# Side-chain replacements in a nanobody against a Helicobacter DUF7768 protein

The nanobody covers a surface of helices and loops on a DUF7768 domain-containing protein from Helicobacter. This surface combines exposed backbone, aliphatic and aromatic side chains, and several polar and basic groups.

Target sequence: MIVFVCSPYLAVLQGRRKQKEALKQVYAYARAGSKAVKDMGYTPLSPVLCFRDVFNESIERDRALLGSSYLLRVSQGIMIVNTPYNKYSHGMKKEIELAKQLGLSIYECEYKE

Starting nanobody sequence: EVQLVESGGGVVQPGRSLRLSCAASGFDFSEYRMSWVRQAPGKGLEWIGDIFHPENIDYNPSLKSLVTISRDDSTNTLYLQMNSLRAEDTAIYYCAKSSPQDPEVLDLWGKGTLVTVSS

Backbone model:
């Protein structure tokens, strides 16, 4: 079973001052969600980790969102990583809405540092 | 078309208050940190402050007691409230959008609105 990992990107960069620290946080959220999926016995699929060093998601945002939608469509579930940035992330909102339209199983995890 | 349009400038007496507005269009306003910057005649750019959301606002320490930045994401509008205006606050006031790559880099600017503080 493939479970899509839904975690914030742009909102984290816009909410933090130090870009390198913000990017570390972005990847930490994605890894935490992926690990939660693995611990459930499922296969994680994180667009953030898949696109790392391939897309610049800050510049190529529309292309990254389109790619994420393709990955979501091949998934059977969505893991929502709960962070302070979720309510400011349009990307996560769109992914959650599409997951509901597709009838995916919805899971949530909390971020622990 | 992506743009920022400032308004609310004009001539104001010292000690008075003024509220500037910045209307944004053509991008997802709520996803970006927004800034106010001013330029007094013959001077360089002076950063006033920026805002991502109501609990994430930073101010130039020298201006903090005089200004309040707010935003309304439902109307795509950024605001600058200025109080106790002085002649030295005479400047062109710009709003600007943070770069998606680095929020400390401003990649879209308005044309500015002139504030003249004069008796």
């Amino acid at each position: 079973m493939i479970v899509f990992v839904c975690s914030p990107y742009l909102a984290v960069l816009q909410g933090r001052r130090k870009q390198k620290e913000a990017l570390k946080q972005v990847y930490a959220y994605a890894r935490a969600g992926s690990k939660a999926v693995k611990d459930m016995g499922y296969t994680p699929l994180s667009p953030v980790l898949c696109f790392r060093d391939v897309f610049n998601e800050s510049i190529e945002r529309d292309r990254a969102l389109l790619g994420s939608s393709y990955l979501l469509r091949v998934s059977q579930g969505i893991m929502i990583v709960n962070t302070p940035y979720n309510k400011y992330s349009h990307g996560m909102k769109k992914e959650i809405e599409l997951a509901k339209q597709l009838g995916l199983s919805i899971y949530e995890c909390e971020y622990k540092e | 078309e992506v743009q920022l349009v400032e308004s609310g400038g004009g001539v104001v007496q010292p000690g008075r208050s003024l509220r500037l507005s910045c209307a944004a269009s053509g991008f997802d306003f709520s996803e970006y940190r927004m800034s106010w910057v001013r330029q007094a005649p013959g001077k360089g750019l002076e950063w006033i402050g920026d805002i991502f959301h109501p609990e994430n606002i930073d101010y130039n320490p020298s201006l903090k007691s005089l200004v309040t930045i707010s935003r309304d994401d439902s109307t795509n509008t950024l605001y600058l409230q200025m109080n106790s205006l002085r002649a030295e606050d005479t400047a062109i006031y710009y709003c600007a959008k943070s770069s998606p790559q680095d929020p400390e880099v401003l990649d879209l600017w308005g044309k500015g609105t002139l504030v003249t503080v004069s008796s």

All structures and outcomes here come from computation, and none from experiment. Residues are numbered sequentially along each chain, without an antibody numbering scheme.

In the starting model, the binder's CDR1 loop lies against target L10, Q14 and H90. CDR2 meets target G15, R17 and Y88, and CDR3 reaches target L13, Q14 and S58. Each round makes replacements in the running best nanobody and is compared with it.

## CDR1 and its partner loops

In round 1, Y32S is computed to be strongly unfavorable. Binder Y32 rests against target L10, whereas the serine variant cannot be placed reliably on the target. Serine keeps a hydroxyl but lacks the ring, which suggests that the bulk of tyrosine helps to cover the leucine or to support CDR1.

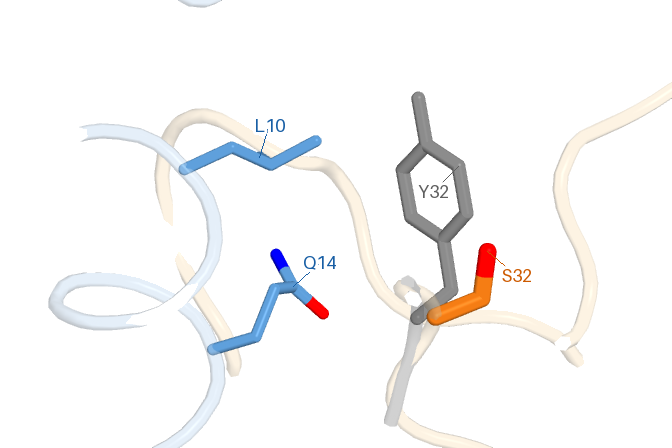
Y32S is laid onto the earlier pose, with the old side chain in gray, the new one in orange, and target L10 and Q14 in blue. Throughout, dashed lines are the polar contacts of just the one model drawn; the description keeps to bonds found in a majority of the models.

In round 2, E31G/I57K/P100E ranks worse. Binder E31 touches target L10 and H90, hydrogen-bonds to the H90 backbone and forms a salt bridge with R61. Binder P100 meets target S58, while binder I57 has no consistent partner. Glycine cannot supply the side-chain contacts of glutamate, but the variant's pose is uncertain and the three effects cannot be separated.

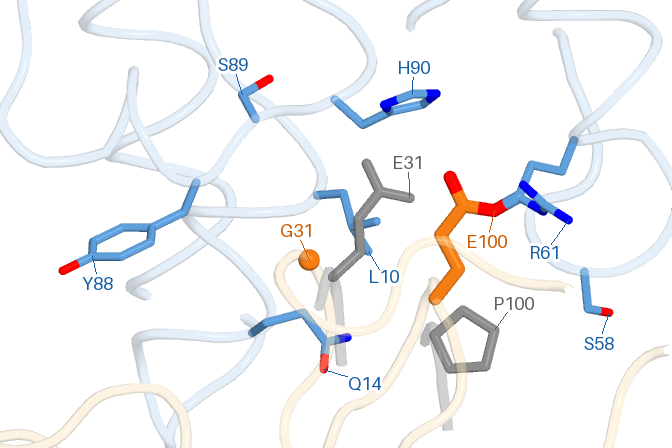
P100E and E31G are shown with target L10, S58, R61 and H90.

Round 3 makes R33H/S98T/D102Q, which ranks far worse. Binder R33 has hydrogen bonds with target Q14 that involve the backbone of each residue, while binder S98 and D102 only graze target Q14 and Q19, respectively. No dependable pose emerges. Loss of the arginine, the most engaged of the three, is one plausible cause.

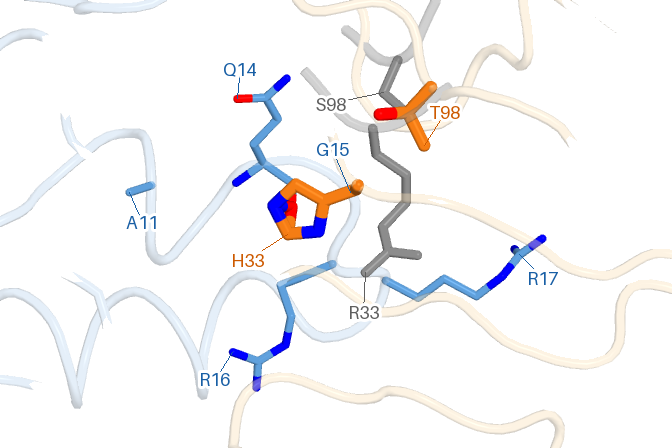
R33H and S98T appear with target Q14, G15 and R17.

In round 4, E31Q/H53W/P100W is computed to be favorable and becomes the running best. Binder Q31 gives up the salt bridge to target R61 and the contact with L10, but hydrogen-bonds to the backbones of target Y88 and H90 and to the H90 side chain. An amide can both donate and accept hydrogen bonds, which may suit this exposed backbone.

Binder W53 extends its position's contact from target Y88 to Y85. Binder W100 leaves target S58 for L10, E57 and R61, and its backbone bonds to Q14. Nearby, binder Q101 trades contact with target I59 for a hydrogen bond to Y9. No single replacement can be credited with the gain.

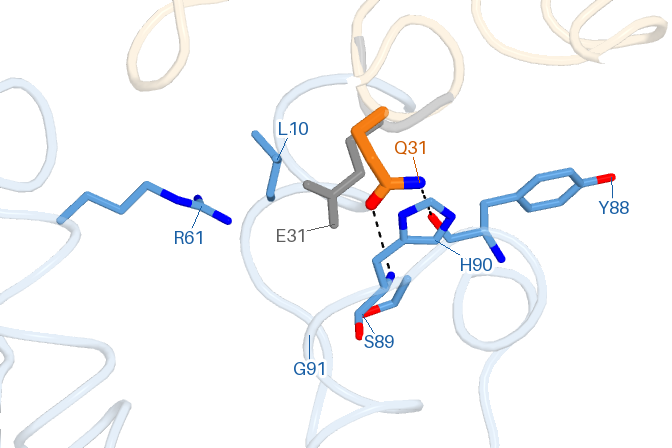
E31Q is shown with target L10, R61, Y88 and H90.

Q31F, in round 5, ranks far worse. The phenyl ring cannot reproduce the glutamine side chain's hydrogen bonds to target Y88 and H90, and the complex is no longer modelled with confidence. This isolated change suggests that the site prefers a polar group of suitable shape to hydrophobic bulk.

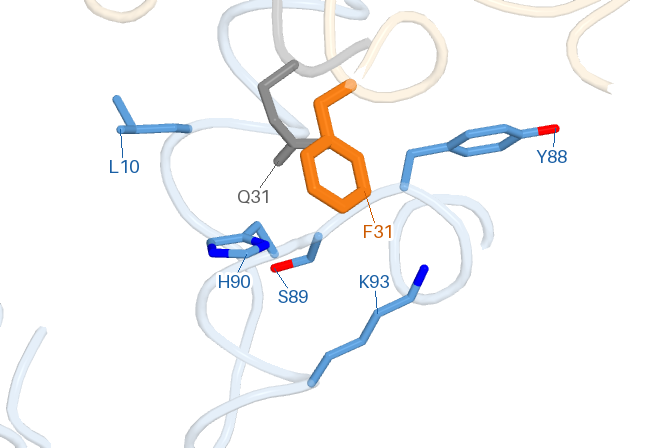
Q31F appears with target L10, Y88, S89 and H90.

## Around target Q14 and Q19

In round 6, Y32F/R33E/F52R is computed to be highly unfavorable. In the running best, binder Y32 brushes target Q14, binder R33 engages target Q14 and R17, and binder F52 sits among target A11, Q14, G15 and Y88. The variant has no reliable placement. Putting a charge into the snug phenylalanine site could be costly, as could reversing the charge at position 33.

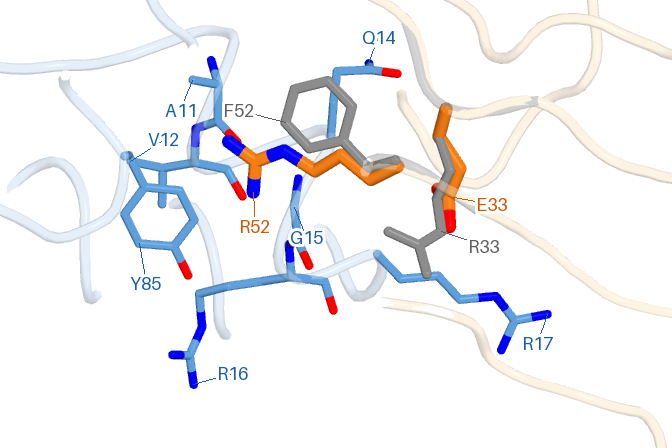
F52R and R33E are laid onto the earlier pose beside target A11, Q14, G15 and R17.

Round 7 introduces S99I, and the design ranks far worse. Binder S99 hydrogen-bonds to target Q14 through its backbone, which isoleucine could also do in principle, yet the variant's pose is unresolved. The contacts do not explain this result, although a bulky, branched side chain might distort CDR3.

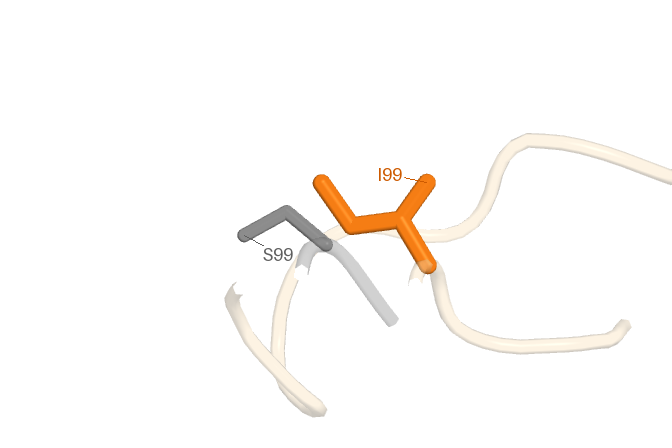
S99I is shown with no target residue close enough to be drawn.

In round 8, D102N ranks better and is carried forward. Both side chains lie against target Q19, so the replacement removes a charge while keeping its size and partner. Elsewhere, binder D28, Y32 and W100 gain contacts with target H90, L10 and E60, respectively. Hydrogen bonds from binder Q31 to the target H90 side chain and from binder W100 to target Q14 are lost. A neutral amide may suit this position, but these mixed shifts give no clear mechanism.

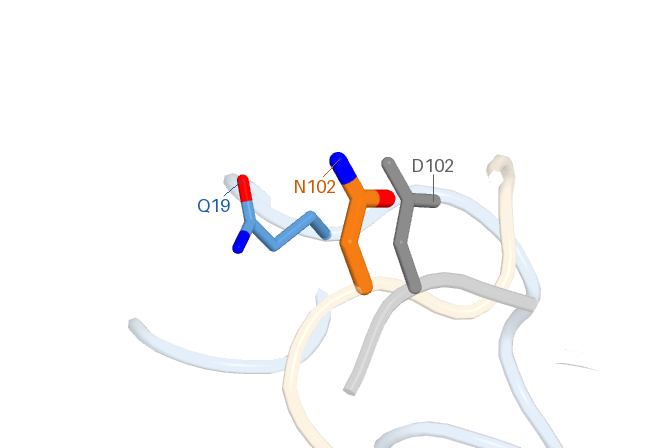
D102N is shown beside target Q19.

R33D/W53Y/D58L, in round 9, is computed to be strongly unfavorable. Binder R33 bonds to target Q14, binder W53 covers target Y85 and Y88, and binder D58 forms a salt bridge with target R17. The new complex is too uncertain to interpret. Aspartate at 33 would remove a positive charge close to target R17, but any such relief appears to be outweighed, perhaps because leucine cannot keep the salt bridge and aspartate lacks the reach of arginine.

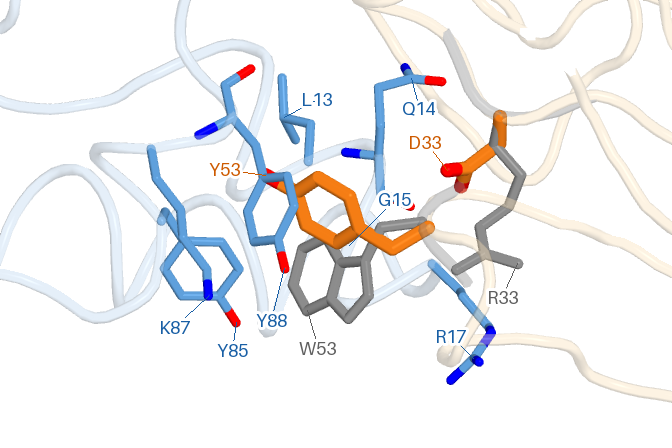
W53Y and R33D are laid onto the earlier pose with target Q14, R17, Y85 and Y88.

In round 10, W53H/W100P/P103A ranks better and becomes the running best. Positions 53 and 100 return to their starting residues. Binder H53 keeps target Y88 but releases Y85. Binder P100 exchanges the broad tryptophan footprint, including target L10, F55 and R61, for contact with S58 and a backbone hydrogen bond to Q14. Binder A103 retains target R17 but loses L13 and Q19.

Binder Q31 regains its bond to the target H90 side chain, while binder D28 and S30 lose contacts with H90 and binder Q101 loses its bond to target Y9. Broader contact is thus not necessarily favored. The recovered hydrogen bonds may compensate, though the contribution of each replacement is unknown.

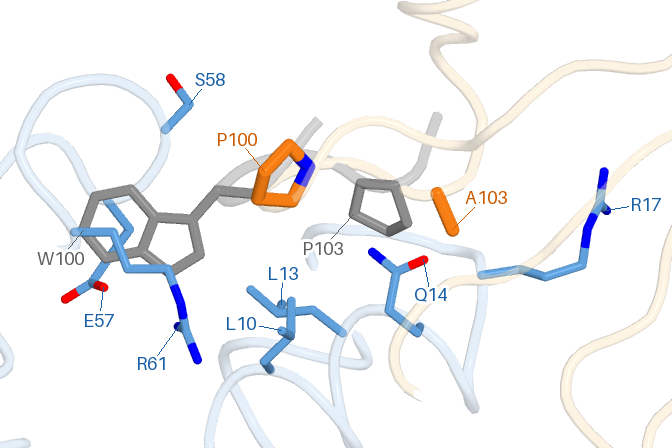
W100P and P103A appear with target L10, L13, Q14, R17 and S58.

Round 11 makes R33W/N56H/Q101R, which is computed to be very unfavorable. All three original residues form hydrogen bonds: binder R33 with target Q14, binder N56 with the target G15 backbone, and binder Q101 with target Q19 and S58. The larger side chains may disturb this network, but the variant gives no trustworthy pose in which to check.

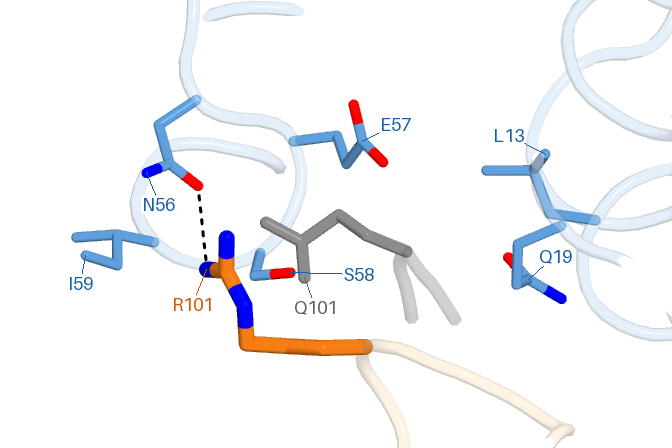
Q101R is shown with target L13, Q19, S58 and I59.

In round 12, S98I ranks far worse. Either side chain makes only marginal contact with target Q14, and the main changes lie elsewhere. Binder R33 and S99 both lose their backbone hydrogen bonds to Q14, and R33 no longer leans on target R17. New contacts of binder S30 with target H90 and binder P100 with target L10 do not make up the difference. The branched side chain probably shifts the loops that hold Q14, a reading also compatible with the threonine variant of round 3.

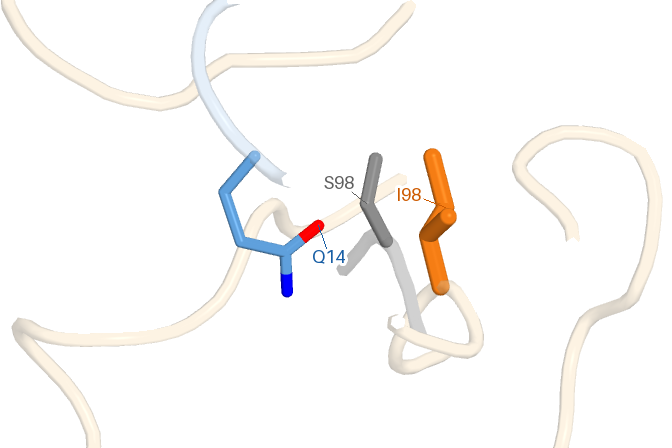
S98I is shown beside target Q14.

## Target R17 and the Y88 to H90 segment

In round 13, Q31H/D50Y/N56H is computed to be strongly unfavorable. Binder H31 still bonds to target H90 but lacks the bonds to the Y88 and H90 backbones. Binder Y50 replaces a salt bridge to target R17 with glancing contacts along G15 to R17. Binder H56 touches target G15, Y85 and Y88 without the former hydrogen bond to G15. Although binder R33 and A103 gain bonds to target R16 and Q19, respectively, exchanging well-placed polar groups for rings appears to cost more.

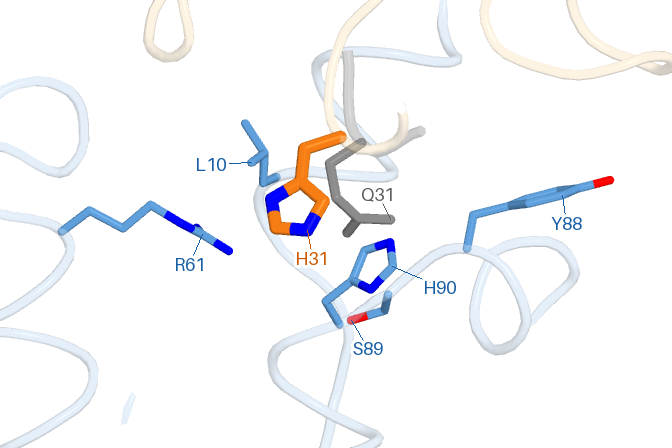
Q31H appears with target L10, R61, Y88 and H90.

Y32N/D50L/E104R, in round 14, ranks far worse. Binder Y32 covers target L10, while binder D50 and E104 form salt bridges with target R17 and K18, respectively. The variant cannot be positioned with confidence. Removing both acids and adding a positive charge probably suits this basic loop poorly, and loss of the tyrosine may add to the penalty.

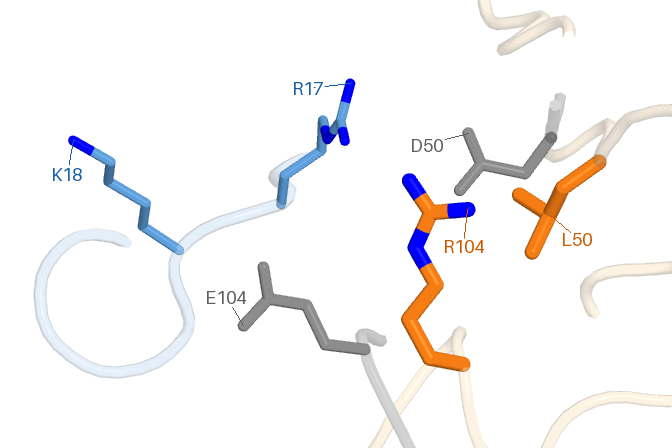
E104R and D50L are shown with target R17 and K18.

Round 15 introduces D28N/Q31N/Y32Q, with a strongly unfavorable computed effect. Binder D28 and Q31 both hydrogen-bond to target H90, and binder Y32 adjoins target L10. The new contacts cannot be assigned reliably. Asparagine at 31 keeps the amide but may be too short to reach the target backbone, while removal of the ring at 32 could account for the result by itself.

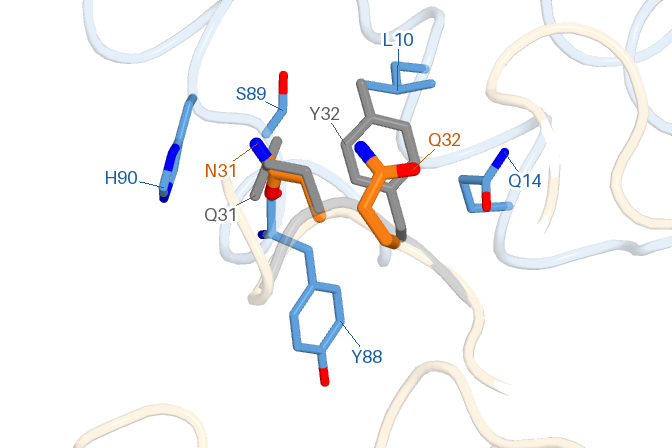
Q31N and Y32Q are laid onto the earlier pose with target L10, Y88 and H90.

In round 16, H53L/N56E/D58Q ranks far worse. Binder H53 meets target Y88, binder N56 bonds to the target G15 backbone, and binder D58 pairs with target R17. The variant yields no settled pose. Glutamate lacks the donor group of asparagine, and glutamine lacks the charge needed for a salt bridge, so either change may contribute.

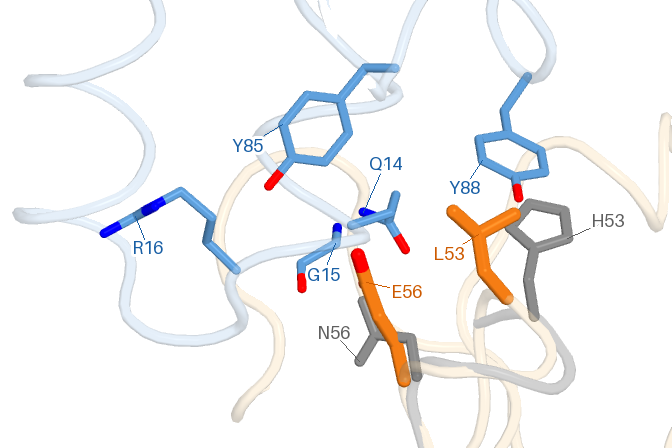
H53L and N56E are laid onto the earlier pose with target G15, Y85 and Y88.

In round 17, H53N is computed to be essentially neutral, and the running best keeps histidine. Asparagine preserves the contact with target Y88. Binder Q31 loses its hydrogen bonds to target Y88 and H90, instead touching L10 and bonding to R61, while binder S30 picks up a bond to H90. Position 53 seems not to require a ring, and CDR1 may have more than one comparable arrangement.

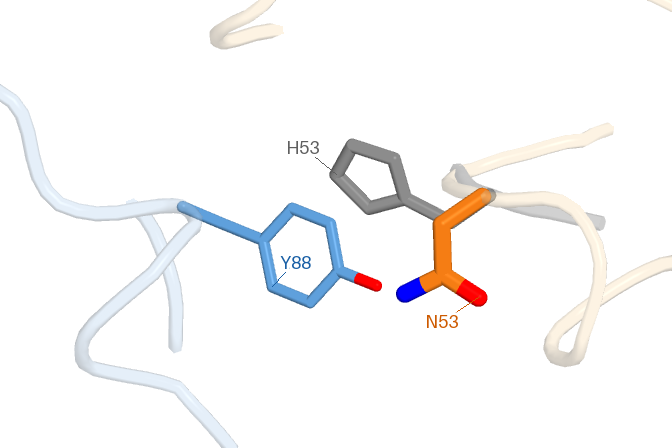
H53N is shown beside target Y88.

## The assembled interface

The overall best is the design from round 10, which differs from the start by E31Q/D102N/P103A. It ranks far better than the start, and its interface is predicted with moderate confidence.

Final nanobody sequence: EVQLVESGGGVVQPGRSLRLSCAASGFDFSQYRMSWVRQAPGKGLEWIGDIFHPENIDYNPSLKSLVTISRDDSTNTLYLQMNSLRAEDTAIYYCAKSSPQNAEVLDLWGKGTLVTVSS

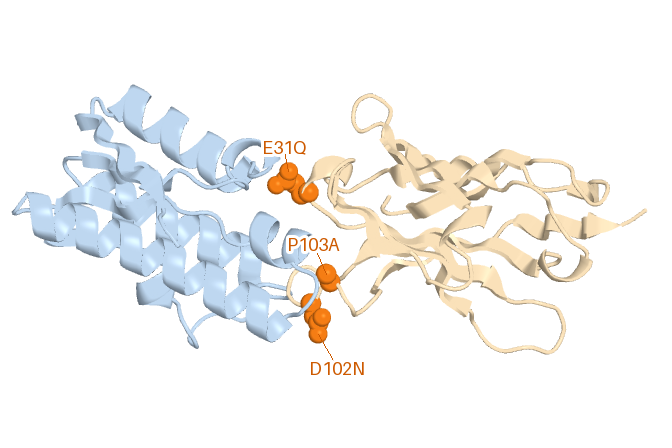
The final complex shows the target in pale blue and the binder in pale orange, with side chains that differ from the start as orange spheres.

The predictions favor a binder that holds target Q14 through backbone hydrogen bonds from positions 33, 99 and 100, with small serines at 98 and 99. They favor glutamine at 31 for target Y88 and H90, tyrosine at 32 over target L10, and asparagine rather than aspartate at 102 beside target Q19.

The best model also sets the acids D50, D58 and E104 against target R17 and K18, and places binder R33, F52 and N56 around target Q14 and G15. Support for these residues is less direct, because they are changed only in combination. Position 53 accepts histidine or asparagine, and tryptophan is not needed at 53 or 100.

For predicted binding, the changes to avoid are isoleucine at 98 or 99, phenylalanine at 31, loss of the tyrosine at 32, and combinations that replace binder R33 or remove the acids facing the target's basic loop.